Engineer: The target is a PadR family transcriptional regulator from the Terrabacteria group: MDKPHYIGTLSPEMALLGLLYRAPAHGYDLHRKVAADLGQVWHLSQSQAYAILKRLEKRGDISGEEIPQEKLPPRLLLKMTGQGRARFLGWLETPSGGSTRAIRMEFVTRLYFIQMYFPEKTAAAFNAQKEEARKHIQRLQATLSALPDDQIHNRMSLELRLGQLETTLSWLDDWDRKIGTSK

The starting design is a 70-residue minibinder: HLPIWQVFDAAYNNPELMALFEELVAAEDAHRAANGDEEGDNGDLSEDDFTPEMKAIFQRMKSMVIEMQQ

Computed backbone of the complex, before any changes:
């Protein structure tokens, strides 16, 4: 099945995969956990969750076992494979792109798992993400400075994007301090 | 009565049910795209939130699951 025109659209795929890191789980419980803990980050329906889980299985990142039940449909138990584990751990170590949307959604998801599984890596995760944001800010500043004066609408767009990203960097600094000083 | 997740568990490895499930997901994606599925306003769709097309597909899936249990 071809995906719609969301090329470059962020996906909750790693949120579902990452929940299988420590233990197998049922598909229902995975969706419920994402909705409870990351529901303000991802608006994920049960059908969307199951579609993503099936795609993860087809790719080899998870495997499923049907558990028969009397007078009920079988239950689906899912577990992370060795390939899925490698993909998840590699994803945790790779900072999100420097855009506000990628940071707000993907970095927050990455941080959720870092705090759950590797809390000692929290400071490094913030530092890596702030560096990506700073690099992006520098690129936008350079583009804006090189923009001809008669490029009004391009200037309007770049100035808004720069301001949003500067606010996002401040937000990262604030949360780094909040979490770093929490005991 | 079958909750949504039980129907989806049954569909996961059943090719006929999976085809209907894929139709259901496509209908949901189209609905979200048409209604400006924006951050903050679009939570999970429950069965009560299904469009008539989605309900029809899901009811076919439920009927198949019930028939398989007999």
């Amino acid at each position: 099945m071809d995906k719609p025109h969301y090329i470059g659209t962020l996906s909750p795929e790693m949120a579902l995969l990452g929940l299988l890191y420590r233990a197998p789980a049922h598909g229902y419980d995975l969706h419920r956990k994402v909705a409870a803990d990351l529901g303000q980050v991802w608006h994920l329906s049960q059908s969307q969750a199951y579609a993503i889980l099936k795609r993860l299985e087809k790719r080899g990142d998870i495997s499923g076992e049907e558990i028969p039940q009397e007078k009920l449909p079988p239950r689906l138990l899912l577990k992370m494979t060795g390939q899925g584990r490698a993909r998840f751990l590699g994803w945790l170590e790779t900072p999100s792109g420097g855009s506000t949307r990628a940071i707000r959604m993907e970095f927050v998801t990455r941080l959720y798992f870092i705090q759950m599984y590797f809390p000692e890596k929290t400071a490094a995760a913030f530092n890596a993400q702030k560096e990506e944001a700073r690099k992006h800010i520098q690129r936008l500043q350079a583009t804006l400075s090189a923009l001809p004066d008669d490029q009004i609408h391009n200037r309007m767009s770049l100035e808004l994007r720069l301001g949003q990203l500067e606010t996002t960097l401040s937000w990262l600094d604030d949360w780094d301090r909040k979490i770093g000083t929490s005991k | 009565h079958l909750p949504i997740w039980q129907v989806f568990d049954a569909a996961y490895n059943n090719p006929e049910l999976m085809a209907l499930f894929e139709e259901l997901v496509a209908a949901e994606d189209a609905h979200r795209a048409a209604n400006g599925d924006e951050e903050g306003d679009n939570g999970d769709l429950s069965e009560d939130d299904f469009t008539p097309e989605m309900k029809a597909i899901f009811q076919r899936m439920k009927s198949m699951v019930i028939e398989m249990q007999q």

How does it sit?

Analyst: Its first helix lays W5, F8, D9 and Y12 across a target surface that includes Y28, Y50, K54 and L76. The second runs along target S45 to K54, and the third reaches target P73. These structures and all the binding effects, however plausible, are computed rather than measured.

Engineer: Is the W5Y variant predicted to bind more strongly?

Analyst: No, it appears comparable, so W5 stays. Tyrosine rests against target Y28 and R75 as tryptophan does and keeps the backbone hydrogen bond to target Q46, while binder D9 gains a salt bridge to R75. The smaller ring seems sufficient.

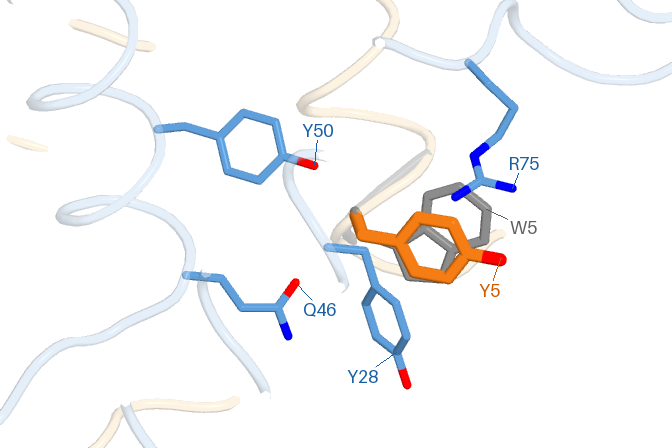
W5Y beside target Y28, Q46, Y50 and R75, with the old side chain gray, the new one orange and target residues blue. Each close-up shows one of several predicted models, with close polar atoms joined by dashes; a bond that most other predictions lack is treated as absent in the text.

Engineer: Does E28S, in the second helix, strengthen binding?

Analyst: No, predicted binding gets far weaker. The glutamate hydrogen-bonds to target S45 and S47, and serine is probably too short to reach them. The variant has no reliable placement to confirm that.

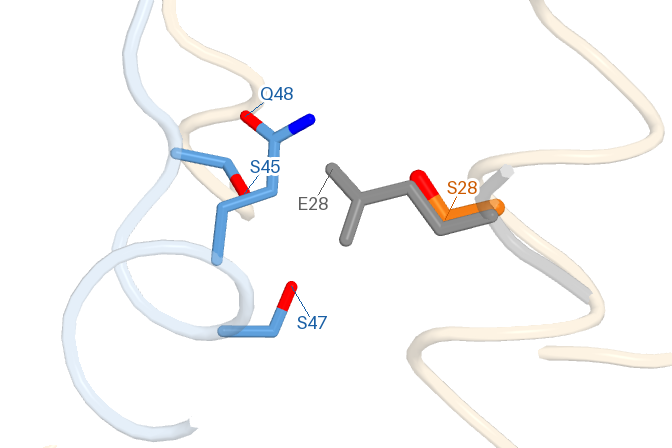
E28S laid onto the starting pose, with target S45, S47 and Q48.

Engineer: Would swapping the working design for the D44H variant improve our hit?

Analyst: Yes, a predicted improvement, and D44H is carried forward. This loop aspartate hydrogen-bonds to the backbone of target L44 and S45, whereas histidine bonds through its own backbone to target Q46. The contacts don't explain why that trade helps.

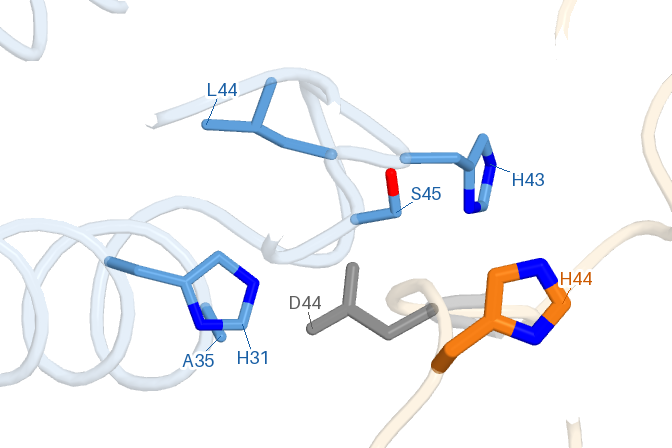
D44H with target H31, H43, L44 and S45.

Engineer: Is the D9W variant expected to bind more tightly?

Analyst: No, it appears to bind far more weakly. D9, in the first helix, hydrogen-bonds to target Y50 and the backbone of target L76. The variant's pose is uncertain, but a bulky indole probably cannot fit there or accept hydrogen bonds as a carboxylate does.

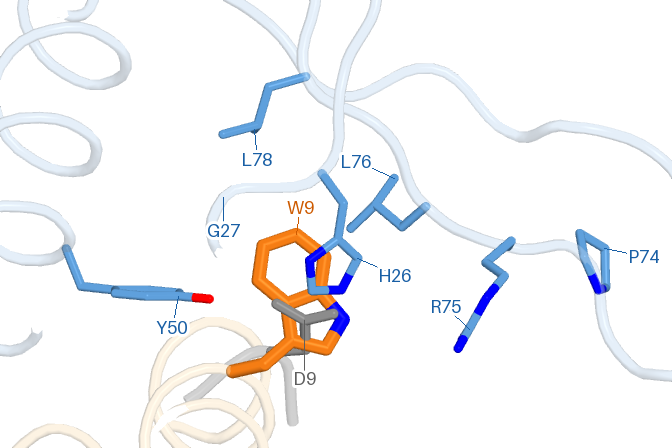
D9W with target Y50, R75 and L76.

Engineer: Does N13D, just past the first helix, strengthen binding?

Analyst: No, modelled binding falls sharply. Asparagine hydrogen-bonds to target K54 and E66. Aspartate forms a salt bridge with K54 but puts negative charge near target E57 and E66, and that repulsion likely outweighs the gain.

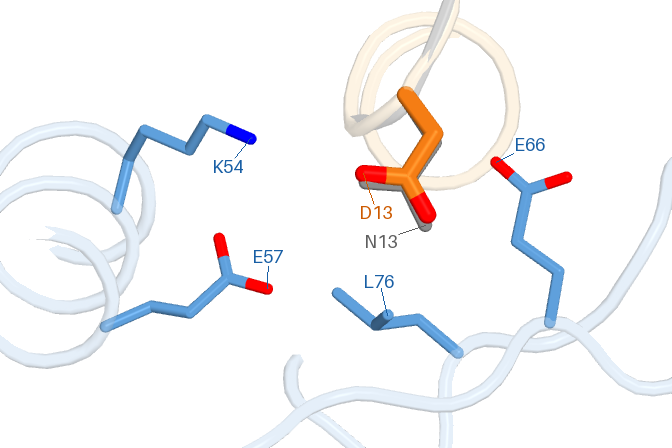
N13D with target K54, E57, E66 and L76.

Engineer: Would moving to the Y12F variant improve our hit?

Analyst: Yes, a large predicted improvement, and it becomes the working design. The ring still lies against target L53, K54, E57, L76 and L78, without the hydroxyl's hydrogen bonds to E57 and the L53 backbone. Binder E22 gains a salt bridge to target K58, while binder N13 loses its hold on target E66. Burying a hydroxyl among leucines may cost more than its bonds repay.

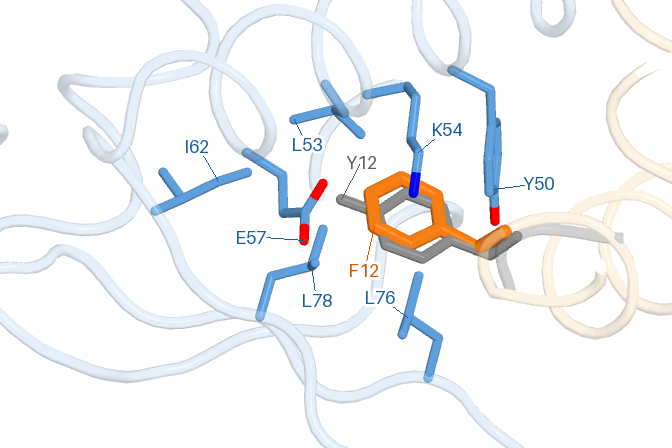
Y12F with target L53, K54, E57, L76 and L78.

Engineer: Is the F21L variant predicted to bind more strongly?

Analyst: No, it looks similar, and F21 stays. From the second helix, leucine still meets target S47 and Y50 but misses A51. Other contacts shift, perhaps cancelling out: binder L24 reaches target S47, for instance, while binder E22 loses its salt bridge.

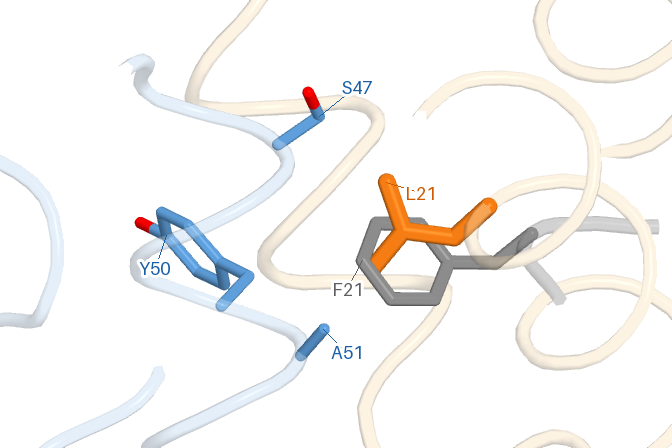
F21L with target S47, Y50 and A51.

Engineer: Do I4M and D41K together strengthen binding?

Analyst: Yes, computed binding strengthens, and both join the working design. In the first helix, methionine leans on target Q46 as isoleucine does. In the loop, D41 has no stable partner, and lysine only grazes target H43. Binder W5 also regains its backbone bond to Q46. Since the edits share a step, neither can take the credit alone.

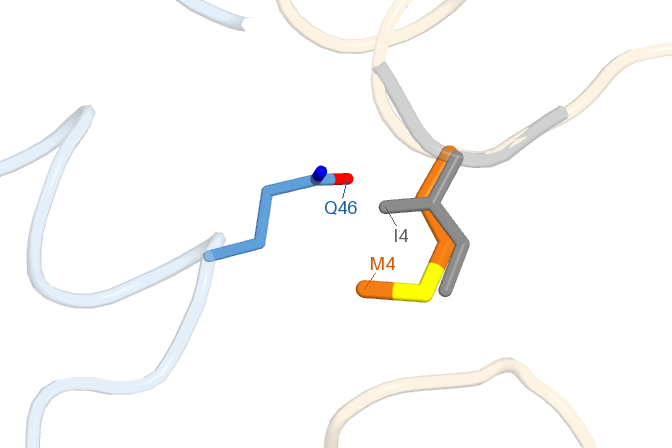
I4M with target Q46.

Engineer: Would adding W5Y to this working design improve it?

Analyst: No, it is predicted to be a lateral change again. Either ring covers target Y28 and R75, with the backbone bond to target Q46 intact, so W5 remains.

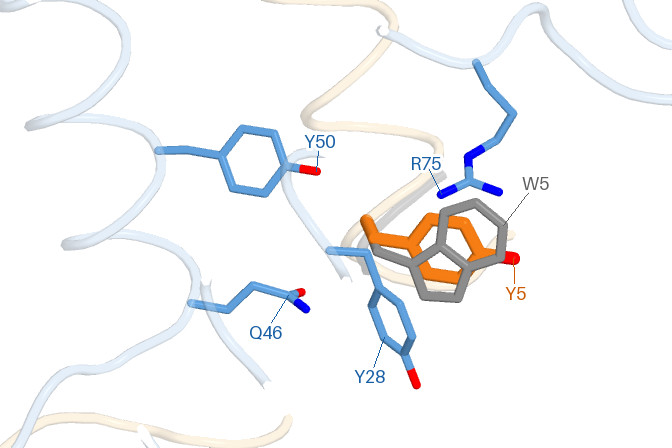
W5Y with target Y28, Q46, Y50 and R75.

Engineer: Is the H44P variant expected to bind more strongly?

Analyst: No, it appears comparable, and H44 stays. Histidine now only brushes target S45, as does proline. That suggests the earlier gain owes more to removing aspartate than to anything particular about histidine.

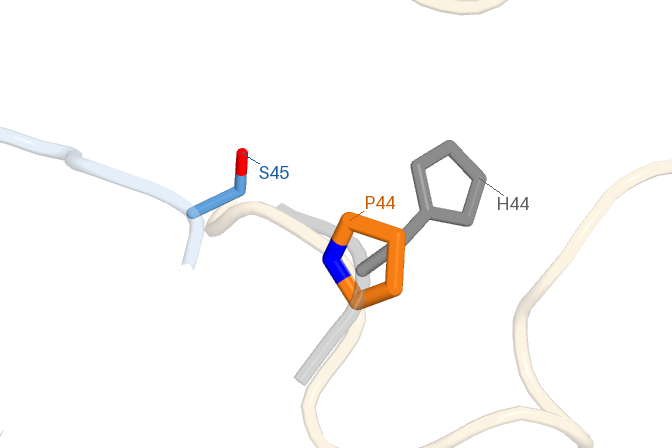
H44P with target S45.

Engineer: Does Q69L, in the third helix, strengthen binding?

Analyst: No, predicted binding stays about the same, so Q69 remains. Leucine trades glutamine's hydrogen bond to the target K71 backbone for packing against that residue, and keeps contact with target L72 and P73. The exchange looks even.

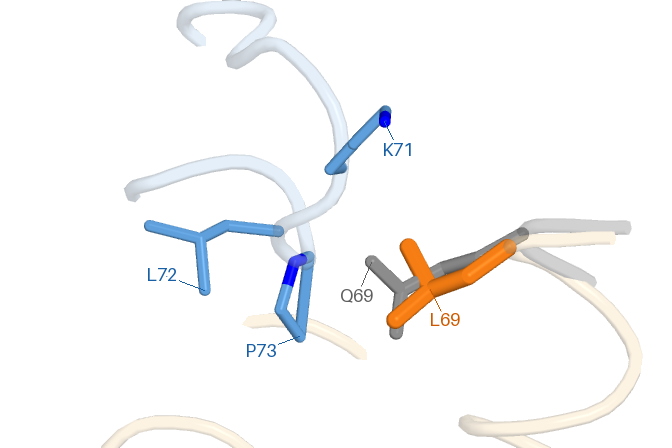
Q69L with target K71, L72 and P73.

Engineer: Would switching to the F8T variant improve our hit?

Analyst: No, it is a large predicted setback. F8 spreads over target Q46, S47 and Y50, and the variant cannot be placed with confidence. Small, branched threonine probably leaves that surface uncovered and may also suit the first helix less well.

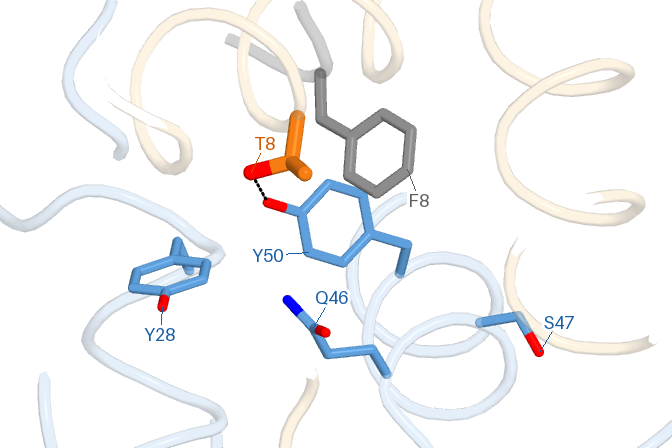
F8T with target Y28, Q46, S47 and Y50.

Engineer: Is the N13F variant predicted to bind more tightly?

Analyst: No, it looks much the same, and N13 stays. Asparagine now only skims the target, while phenylalanine settles against target E65, E66 and L76 to no evident benefit. Tolerance of a large neutral ring supports charge as the trouble with aspartate here.

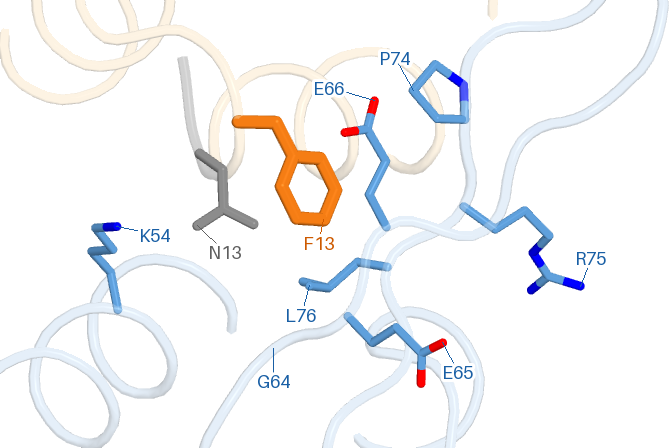
N13F with target K54, E65, E66 and L76.

Engineer: Does combining W5Y and H44P strengthen binding?

Analyst: No, modelled binding holds about level, and neither is kept. Tyrosine preserves the contacts with target Y28, Q46 and R75, and proline lightly meets target S45, just as in the separate steps.

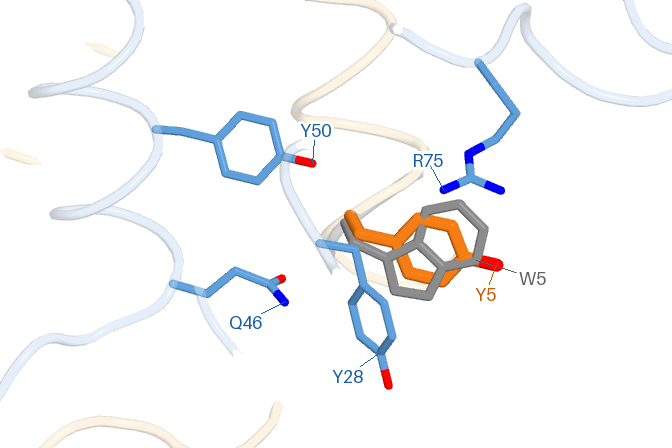
W5Y with target Y28, Q46, Y50 and R75.

Engineer: Would the F12L variant improve on the working design?

Analyst: No, the prediction is a major setback. Leucine touches target Y50, K54 and L76 but loses L53, E57 and L78. Binder D9 also loses its bond to the L76 backbone, though binder N13 regains one to target E66. Being hydrophobic seems insufficient without the ring's reach.

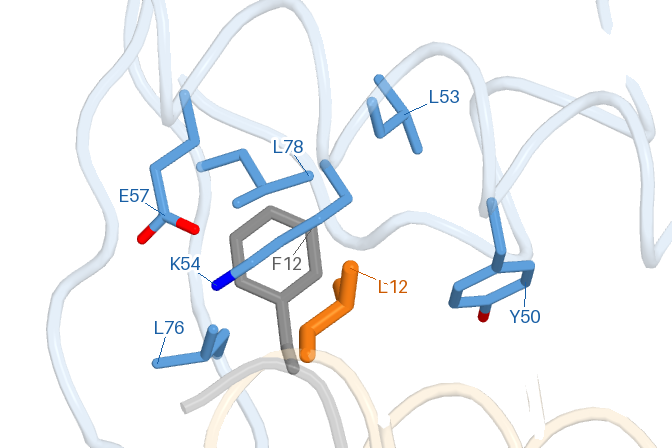
F12L with target Y50, L53, K54, E57, L76 and L78.

Engineer: Is the F12Y variant expected to bind more strongly?

Analyst: No, it appears to bind more weakly. The packing partners are unchanged, and the hydroxyl again bonds to target E57 and the L53 backbone. This agrees with the earlier step: added hydrogen bonds need not pay for taking a polar group out of water.

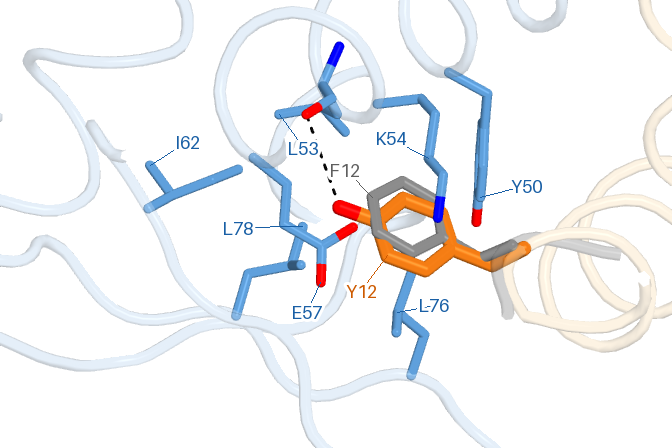
F12Y with target L53, K54, E57, L76 and L78.

Engineer: Do F12N and G40Y together strengthen binding?

Analyst: No, predicted binding gets far weaker, and no dependable pose emerges. Binder G40, in the loop, only grazes target H43, whereas F12 fills the site around target L53, L76 and L78. Losing that ring is the likelier cause, given F12L, but this step doesn't separate the edits.

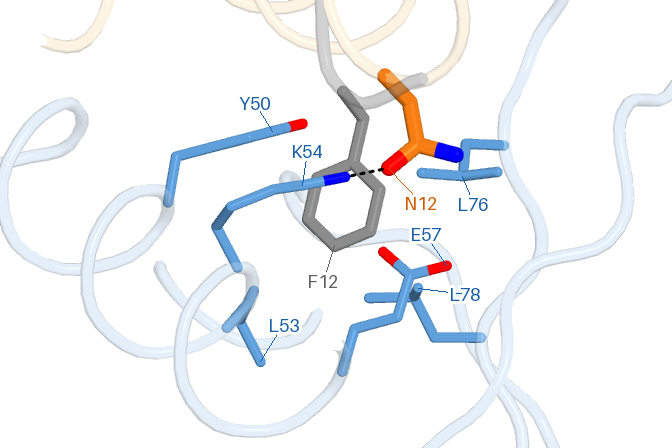
F12N with target L53, K54, E57, L76 and L78.

Engineer: Would taking the Q69W variant improve our hit?

Analyst: No, it is a sideways move in the predictions and isn't kept. Tryptophan lies along target L72, P73 and P74 but gives up the hydrogen bond to the target K71 backbone. As with leucine, more nonpolar surface seems to bring no net gain.

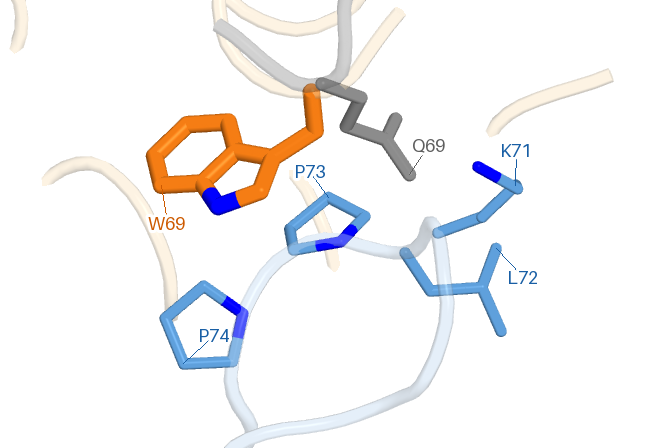
Q69W with target K71, L72, P73 and P74.

Engineer: Which design comes out best overall?

Analyst: The one carrying I4M, Y12F, D41K and D44H: HLPMWQVFDAAFNNPELMALFEELVAAEDAHRAANGDEEGKNGHLSEDDFTPEMKAIFQRMKSMVIEMQQ

It is predicted to bind far better than the start, and its interface is modelled with confidence.

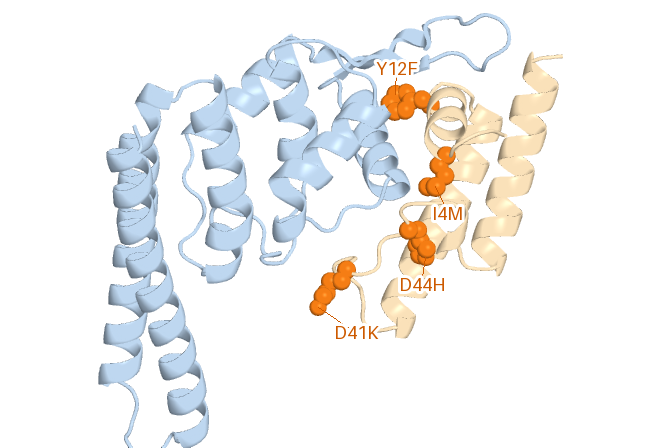
The whole final complex, with the target pale blue, the binder pale orange and the side chains that differ from the start as orange spheres.

Engineer: What does this target want from a binder?

Analyst: The predictions favor phenylalanine at binder position 12, against target L53, L76 and L78, and at position 8, over target Q46, S47 and Y50. They also favor well-placed carboxylates: binder D9 for target Y50 and the L76 backbone, and binder E28 for target S45 and S47. In the binder, histidine or proline looks preferable to aspartate at 44, and M4 and K41 are supported only as a pair.

There is latitude for tryptophan or tyrosine at 5, phenylalanine or leucine at 21, asparagine or phenylalanine at 13, and glutamine, leucine or tryptophan at 69. The predictions argue against a hydroxyl or a smaller side chain at 12, small polar replacements at 8 or 28, a bulky ring at 9, and negative charge at 13 beside target E57 and E66.